Q: The target is an Lrp/AsnC family transcriptional regulator from a Candidatus Bathyarchaeota archaeon.

Target sequence: MFSMRIQETEKLNGDSSKNIILGINLLTAFVFIRVEMDAVSRVASQIMKIEGVEEAYEVTGDIDVIAKISARNMDDLTKIIFRIREIEGVQGTDTRIVLVSHLR

Starting nanobody, numbered sequentially like the target: QVQLQESGGGLVQAGGSLKLSCTASGLTLSNYNMGWFRQIARKKREFVASIGAAGGYTNYLDSVKGRFIISRDDAKNTLYLQMNSLKPEDTAVYYCAAISPFRWDRRPEAYKYWGQGTQVTVSS

Structure prediction before any mutation:
């Protein structure tokens, strides 16, 4: 309830350093991405061009790229995931929505 | 006791059409991403098509794109595959499968629930 009004105010002000409620309205997720052989760096680079992607890491193991994404709601989060799936060479995605963050 | 049950398979002439159904029980279809796979004798199951839990994103094997249409009717707890312009190479056992709504994958190993399969035979 109050988060929508605060969120609109923050957008109008631009760079307020007192955005203690912003995190409540922002969904964060990690997407685990399988990519076809020889396409990993290209796909990771393309993932970083998608609005809402904060970070992308090429990793070892059965998963090739891990992307950290954020959006204001589930619909927008889903659009980011779909854009990732549309990248040529993406063979699978597994999305883990963050429930609680434990940050330093 | 989750069950997925395919139906609608059969024998059809090349160029013909079939519509497969997959009815779920013990599982609410709207909570899952769904896929169709097919298996030609003694080969690994091959991804055919997938559809998202929100009914949004669809993905197809290149060789069936434009000929096959995946759809879902969550009110009837049923997944469909409309198969048009069928070719002899489409002959296989067709399986429906369910995966987490947070996951999409072309690998059969990623899917949690499977049907028993329905045979599709396309005669030349």
């Amino acid at each position: 309830m109050f988060s929508m009004r605060i969120q609109e105010t923050e957008k109008l002000n631009g760079d307020s350093s007192k955005n203690i409620i912003l995190g409540i309205n922002l969904l964060t997720a990690f997407v685990f991405i399988r990519v076809e052989m020889d396409a990993v760096s290209r796909v990771a680079s393309q993932i970083m061009k998608i609005e809402g992607v904060e970070e992308a890491y090429e990793v070892t193991g059965d998963i090739d790229v891990i992307a950290k994404i954020s959006a204001r709601n589930m619909d927008d989060l889903t659009k980011i995931i779909f854009r990732i799936r549309e990248i040529e060479g993406v063979q699978g995605t597994d999305t883990r929505i963050v429930l609680v963050s434990h940050l330093r | 006791q989750v069950q997925l049950q395919e139906s609608g398979g059969g024998l059809v002439q090349a160029g013909g059409s079939l519509k497969l159904s997959c009815t779920a029980s013990g599982l609410t279809l709207s909570n899952y991403n769904m896929g169709w796979f097919r298996q030609i004798a003694r080969k690994k199951r091959e991804f055919v098509a997938s559809i998202g839990a929100a009914g949004g994103y669809t993905n197809y094997l290149d060789s069936v794109k434009g000929r096959f249409i995946i759809s879902r009717d969550d009110a009837k707890n049923t997944l469909y595959l409309q198969m048009n312009s069928l070719k002899p190479e489409d002959t296989a056992v067709y399986y429906c499968a369910a995966i987490s709504p947070f996951r999409w994958d072309r690998r059969p190993e990623a899917y949690k629930y499977w049907g028993q399969g329905t045979q599709v035979t396309v005669s030349s």

A: Every structure and binding effect described here is a computed prediction, not a measurement.

Q: What do the nanobody substitutions Phe102Lys and Arg103Tyr do in CDR3?

A: The variant ranks far lower than the start. Phe102 lies against the target's Thr95 and Ile97, with a backbone hydrogen bond to Thr95, while Arg103 rests on target Asp94. With both replaced, no reliable binding arrangement emerges, and either change could be responsible.

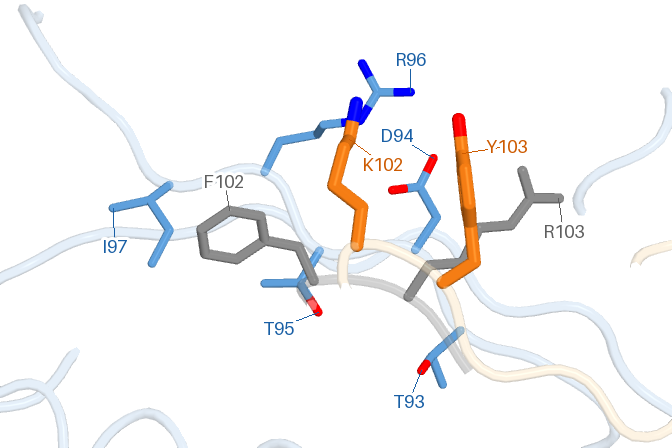
Phe102Lys and Arg103Tyr near Asp94, Thr95 and Ile97, with old side chains gray, new ones orange and target residues blue. Here and below, any dashes link polar atoms that lie close in one sampled model; a bond that most other predictions lack is treated as absent in the text.

Q: And Tyr57Phe, in CDR2?

A: It ranks higher and becomes the best design so far. Tyr57 sits against Phe82, Arg85 and Glu86 on a target helix. Phenylalanine, lacking the hydroxyl, keeps the first two contacts and drops Glu86. A purely nonpolar ring probably suits the neighboring aromatic ring and the hydrocarbon stem of the arginine.

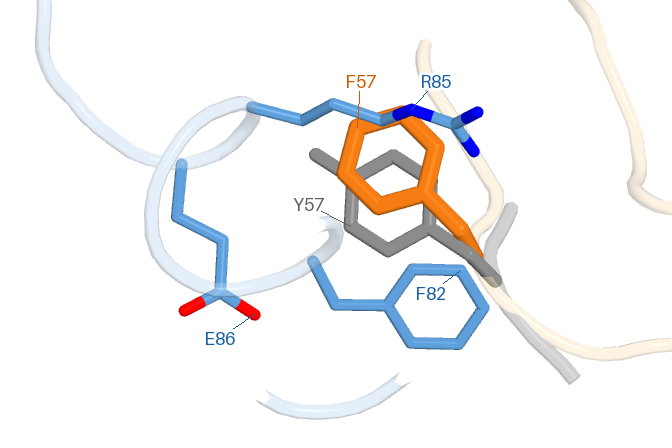
Tyr57Phe beside target Phe82, Arg85 and Glu86.

Q: The next step adds Asn33Ala, Phe102Asn and Asp105Glu. How does it fare?

A: It outperforms the best design so far in silico, so all three are kept. Asn102 gives up phenylalanine's contacts with target Phe2, Met4 and Ile97, but retains the backbone bond to Thr95 and adds hydrogen bonds to Asp94 and the Thr95 backbone. Glu105 preserves the salt bridge to target Arg34, Ala33 in CDR1 loses a faint contact with target Arg85, and the binder's Arg106 now leans on target Gln91. The new hydrogen bonds may explain the gain, though no substitution is isolated.

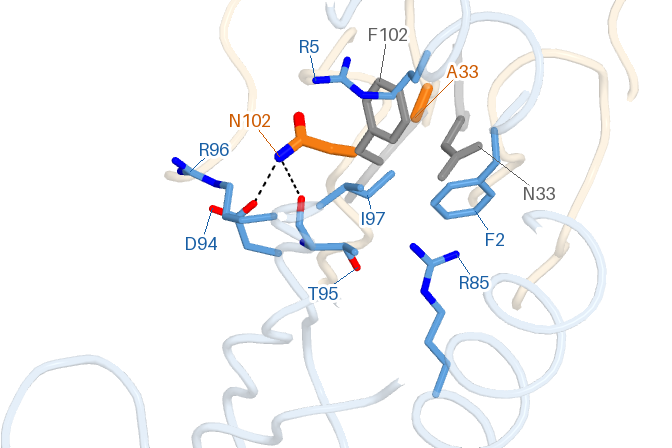
Phe102Asn and Asn33Ala with target Arg85, Asp94, Thr95 and Ile97.

Q: What about Phe57Ser with Arg107Phe?

A: The pair is predicted to destabilize the complex greatly. Ser57 loses hold of the target helix. Arg107 lies against target Arg34 despite their like charges, whereas Phe107 finds no lasting partner. The binder also shifts, losing Asn102's added hydrogen bonds and Trp104's contact with target Val90.

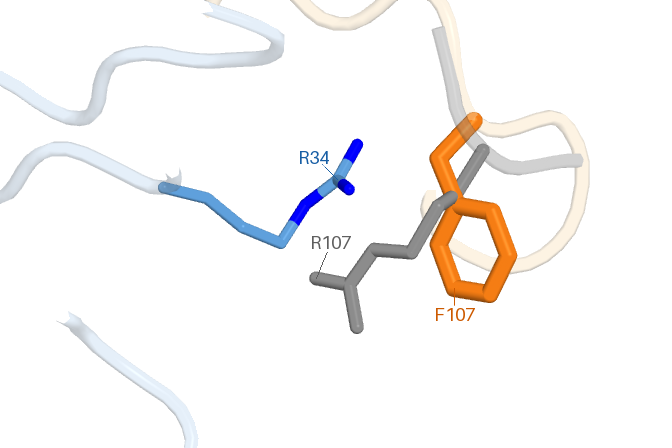
Arg107Phe near target Arg34.

Q: How do Gly56Arg, Pro101Asp and Glu105Thr compare?

A: They rank far lower, leaving the binder's placement uncertain. Gly56 only grazes target Phe82 and Pro101 has no regular partner, but Glu105 supplies the salt bridge to Arg34, which neutral threonine cannot form. Replacing glycine and proline might also reshape the loops.

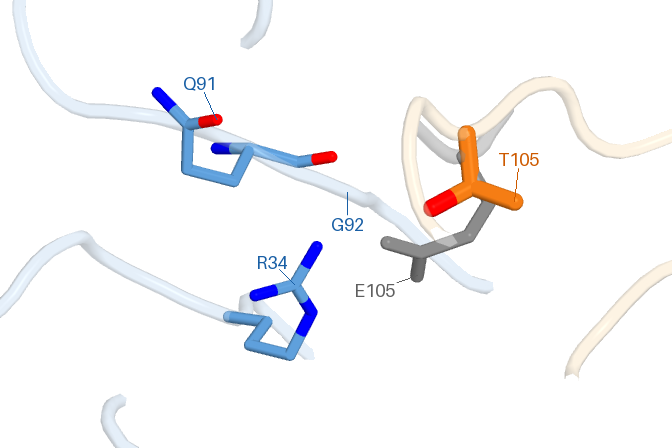
Glu105Thr overlaid on the earlier pose, near target Arg34, Gln91 and Gly92.

Q: And Ala54Val, Gly56Ala and Arg106Gly?

A: This step underperforms badly in silico, with no dependable docking. Ala54 is not a regular contact and Gly56 is marginal, while Arg106 both touches target Gln91 and bonds to its backbone. Glycine there removes the side chain and may loosen CDR3.

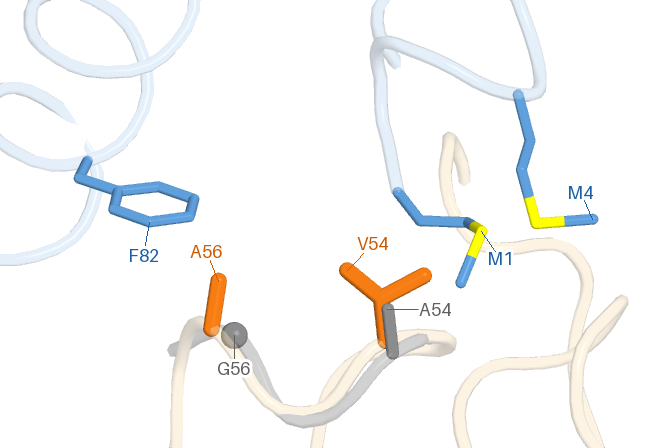
Ala54Val and Gly56Ala overlaid on the earlier pose, near target Met1, Met4 and Phe82.

Q: What happens with Trp104Leu alone?

A: It ranks far lower. Trp104 spreads across the target's Arg85, Val90, Gln91 and Gly92, and its backbone bonds to Thr93. Leucine gives no trustworthy complex, suggesting that hydrophobicity without a broad, flat ring is insufficient here.

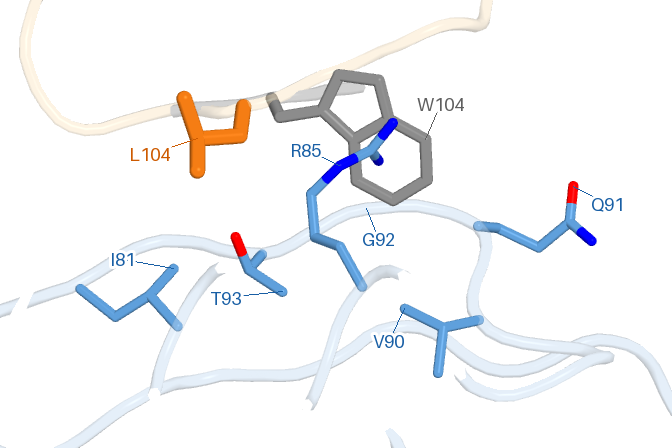
Trp104Leu among target Arg85, Val90, Gln91, Gly92 and Thr93.

Q: What of Ala53Val in CDR2 with Lys112Glu in CDR3?

A: Together they are predicted to stabilize the complex, and both carry forward in the best design so far. Neither position consistently touches the target before or after, so the contacts do not explain the gain.

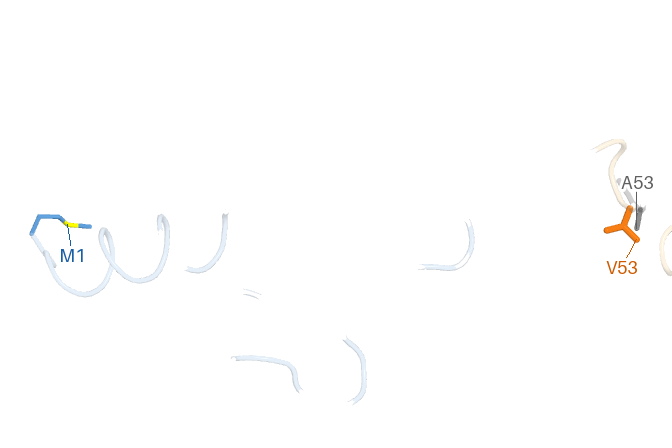
Ala53Val with target Met1.

Q: Next come Gly56Arg, Phe57Pro and Arg107Val.

A: That combination ranks far lower and cannot be placed with confidence. It removes the ring facing target Phe82 and Arg85, along with the arginine beside target Arg34. Arginine and proline in adjacent positions could also distort CDR2.

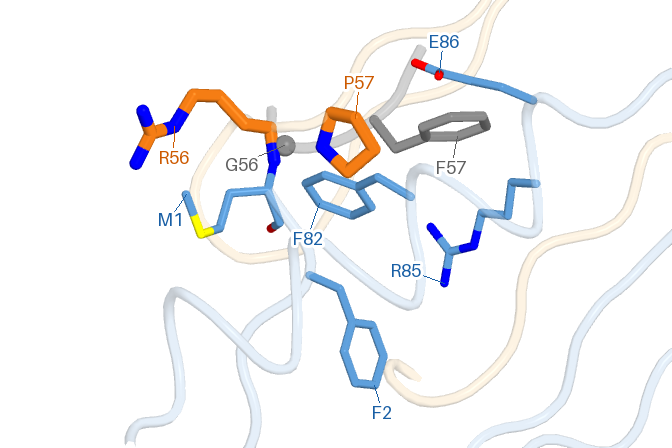
Phe57Pro and Gly56Arg near target Phe82, Arg85 and Glu86.

Q: How about Arg103Ile and Glu105Tyr?

A: The prediction is a strongly destabilized complex with no settled arrangement. Arg103 faces the target's acidic Asp94, and Glu105 pairs with its basic Arg34. Two uncharged replacements plausibly erase this complementarity.

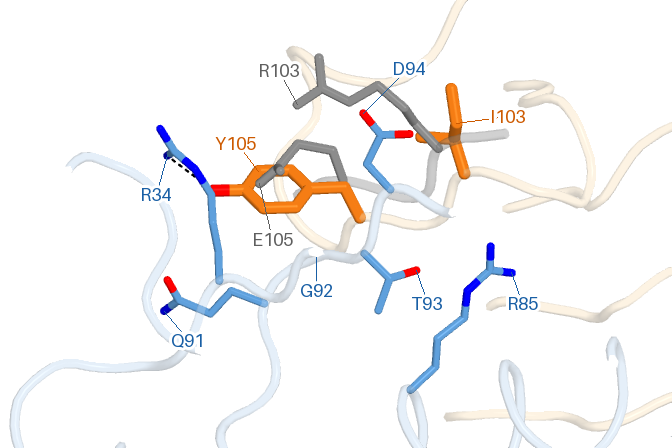
Glu105Tyr and Arg103Ile near target Arg34 and Asp94.

Q: And Arg106Gln with Arg107Gly?

A: They underperform by a wide margin in silico. Gln106 retains the backbone bond to target Gln91 but loses the accompanying packing, and Gly107 merely brushes target Arg34 and Gln91. Any relief of repulsion from Arg34 is apparently outweighed, perhaps by lost contact or a floppier loop.

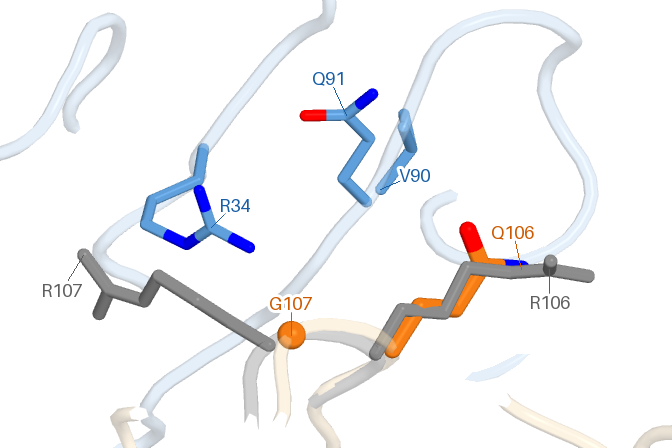
Arg106Gln and Arg107Gly beside target Arg34, Val90 and Gln91.

Q: What does Trp104Thr do?

A: It ranks far lower, without a credible binding mode. Small, polar threonine presumably cannot cover the target surface that tryptophan spans, from Arg85 to Gly92.

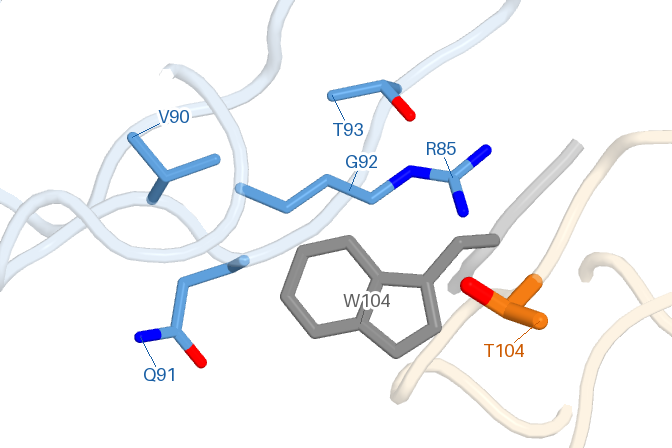
Trp104Thr overlaid on the earlier pose, near target Arg85, Val90, Gln91 and Gly92.

Q: What about Phe57Tyr with Arg103Lys?

A: This step ranks lower. Tyr57 regains contact with target Glu86 and hydrogen-bonds to it, and Lys103 still rests on target Asp94, but Asn102 loses one bond to the Thr95 backbone. The result agrees with the earlier preference for phenylalanine, although lysine may contribute. An added hydrogen bond does not guarantee a gain.

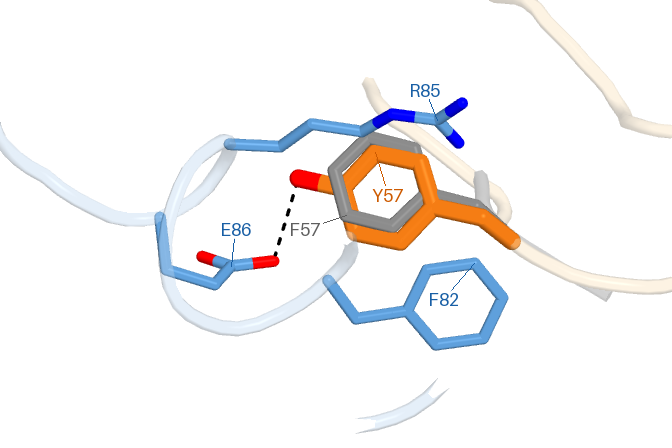
Phe57Tyr beside target Phe82, Arg85 and Glu86.

Q: And Phe57Trp, Arg103Tyr and Glu105Asn?

A: These are predicted to destabilize the complex severely, and no clear docking remains. The charges facing target Asp94 and Arg34 both disappear as the ring facing Phe82 grows, so tryptophan's own effect is unknown.

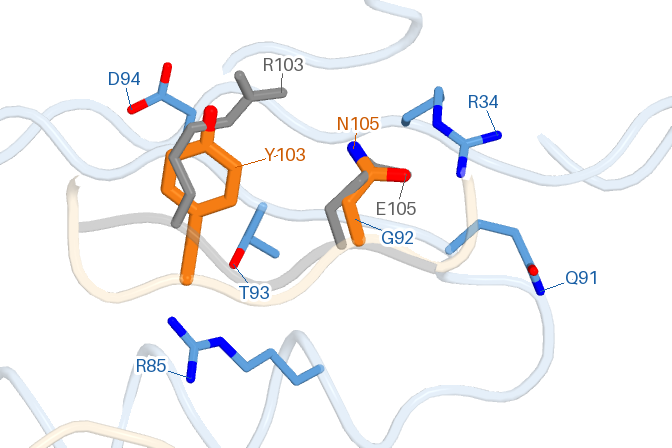
Arg103Tyr and Glu105Asn overlaid on the earlier pose, near target Arg34 and Asp94.

Q: How do Phe57Leu and Arg106Ile fare?

A: They underperform in silico. Ile106 keeps both the backbone bond and the packing with target Gln91. Leu57 holds target Phe82 but trades Arg85 for Thr78 as the binder shifts. The binder's Asn59 gains a hydrogen bond to Arg85, while Asn102 loses one to the Thr95 backbone. An aromatic ring at 57 may position the nanobody better.

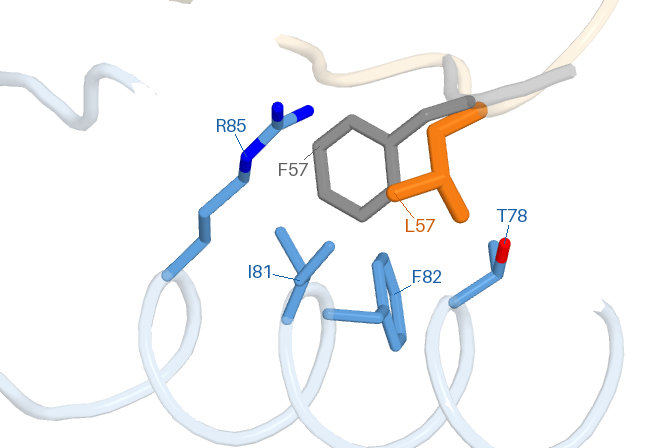
Phe57Leu, with the old binder overlaid on the new pose, near target Thr78, Phe82 and Arg85.

Q: What follows from Gly56Ser, Trp104Tyr and Glu105Pro?

A: The design ranks far lower, its position on the target unresolved. Tyrosine offers a smaller ring than tryptophan, and serine adds bulk near target Phe82. Proline abolishes the salt bridge to Arg34 and may strain the backbone that pairs with the target strand.

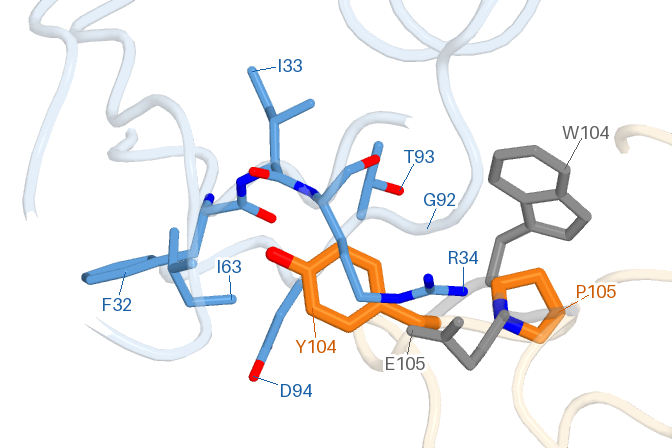
Trp104Tyr and Glu105Pro overlaid on the earlier pose, near target Arg34, Gly92 and Thr93.

Q: And Phe57Gln, Trp104Thr and Arg106Lys?

A: In silico they underperform heavily, yielding no convincing complex. Both aromatic contacts with target Arg85 are removed. Trp104Thr alone already causes a large drop, so little can be inferred about the other two.

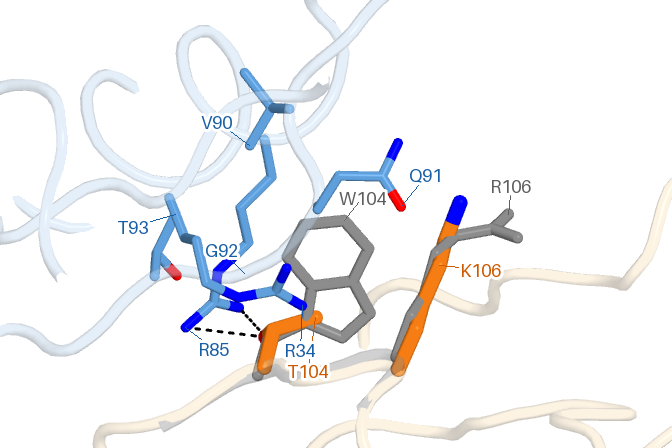
Trp104Thr and Arg106Lys near target Arg85, Val90 and Gln91.

Q: What about Gly56Ala with Trp104Phe?

A: The pair ranks lower. Ala56 makes fuller contact with target Phe82. Phe104 keeps target Arg85, Gly92 and the backbone bond to Thr93, but loses Val90 and Gln91, so the smaller ring seems to do only part of tryptophan's job.

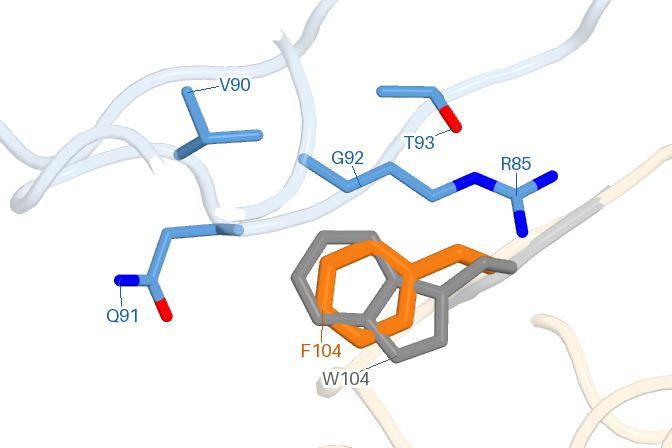
Trp104Phe among target Arg85, Val90, Gln91, Gly92 and Thr93.

Q: Which design is best overall?

A: The one carrying Asn33Ala, Ala53Val, Tyr57Phe, Phe102Asn, Asp105Glu and Lys112Glu. It ranks far higher than the start, with a confidently predicted interface.

Its sequence: QVQLQESGGGLVQAGGSLKLSCTASGLTLSNYAMGWFRQIARKKREFVASIGVAGGFTNYLDSVKGRFIISRDDAKNTLYLQMNSLKPEDTAVYYCAAISPNRWERRPEAYEYWGQGTQVTVSS

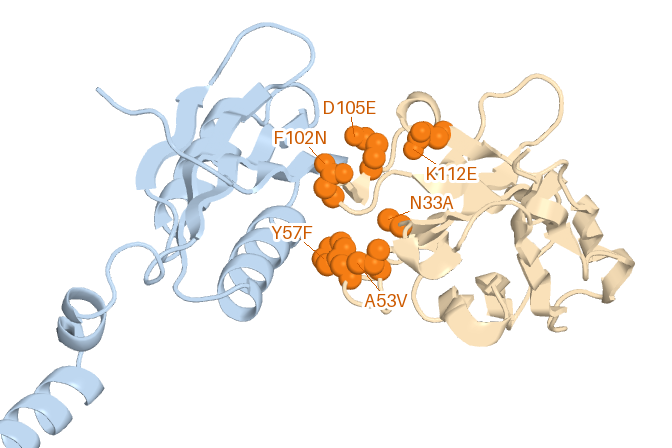
The final complex, with the target pale blue, the binder pale orange and side chains that differ from the start as orange spheres.

Q: What does this target want from a binder?

A: The predictions favor a CDR3 running along the target's strand, with backbone hydrogen bonds from binder positions 102, 104 and 106 to Thr95, Thr93 and Gln91. Two aromatic side chains have the clearest support: Trp104 covering the target's Arg85 and Val90 through Gly92, and Phe57 against its Phe82 and Arg85.

The favored design also has hydrogen-bonding Asn102 and basic Arg103 by target Asp94, an acid at 105 for target Arg34, and long arginines at 106 and 107 against target Gln91 and Arg34. These preferences are less certain because they come from combined substitutions.

The predictions argue against shrinking Trp104 or putting tyrosine at 57. More tentatively, they disfavor nonaromatic residues at 57, removing the charges at 103 and 105, and introducing glycine or proline into the CDR3 stretch that meets the target.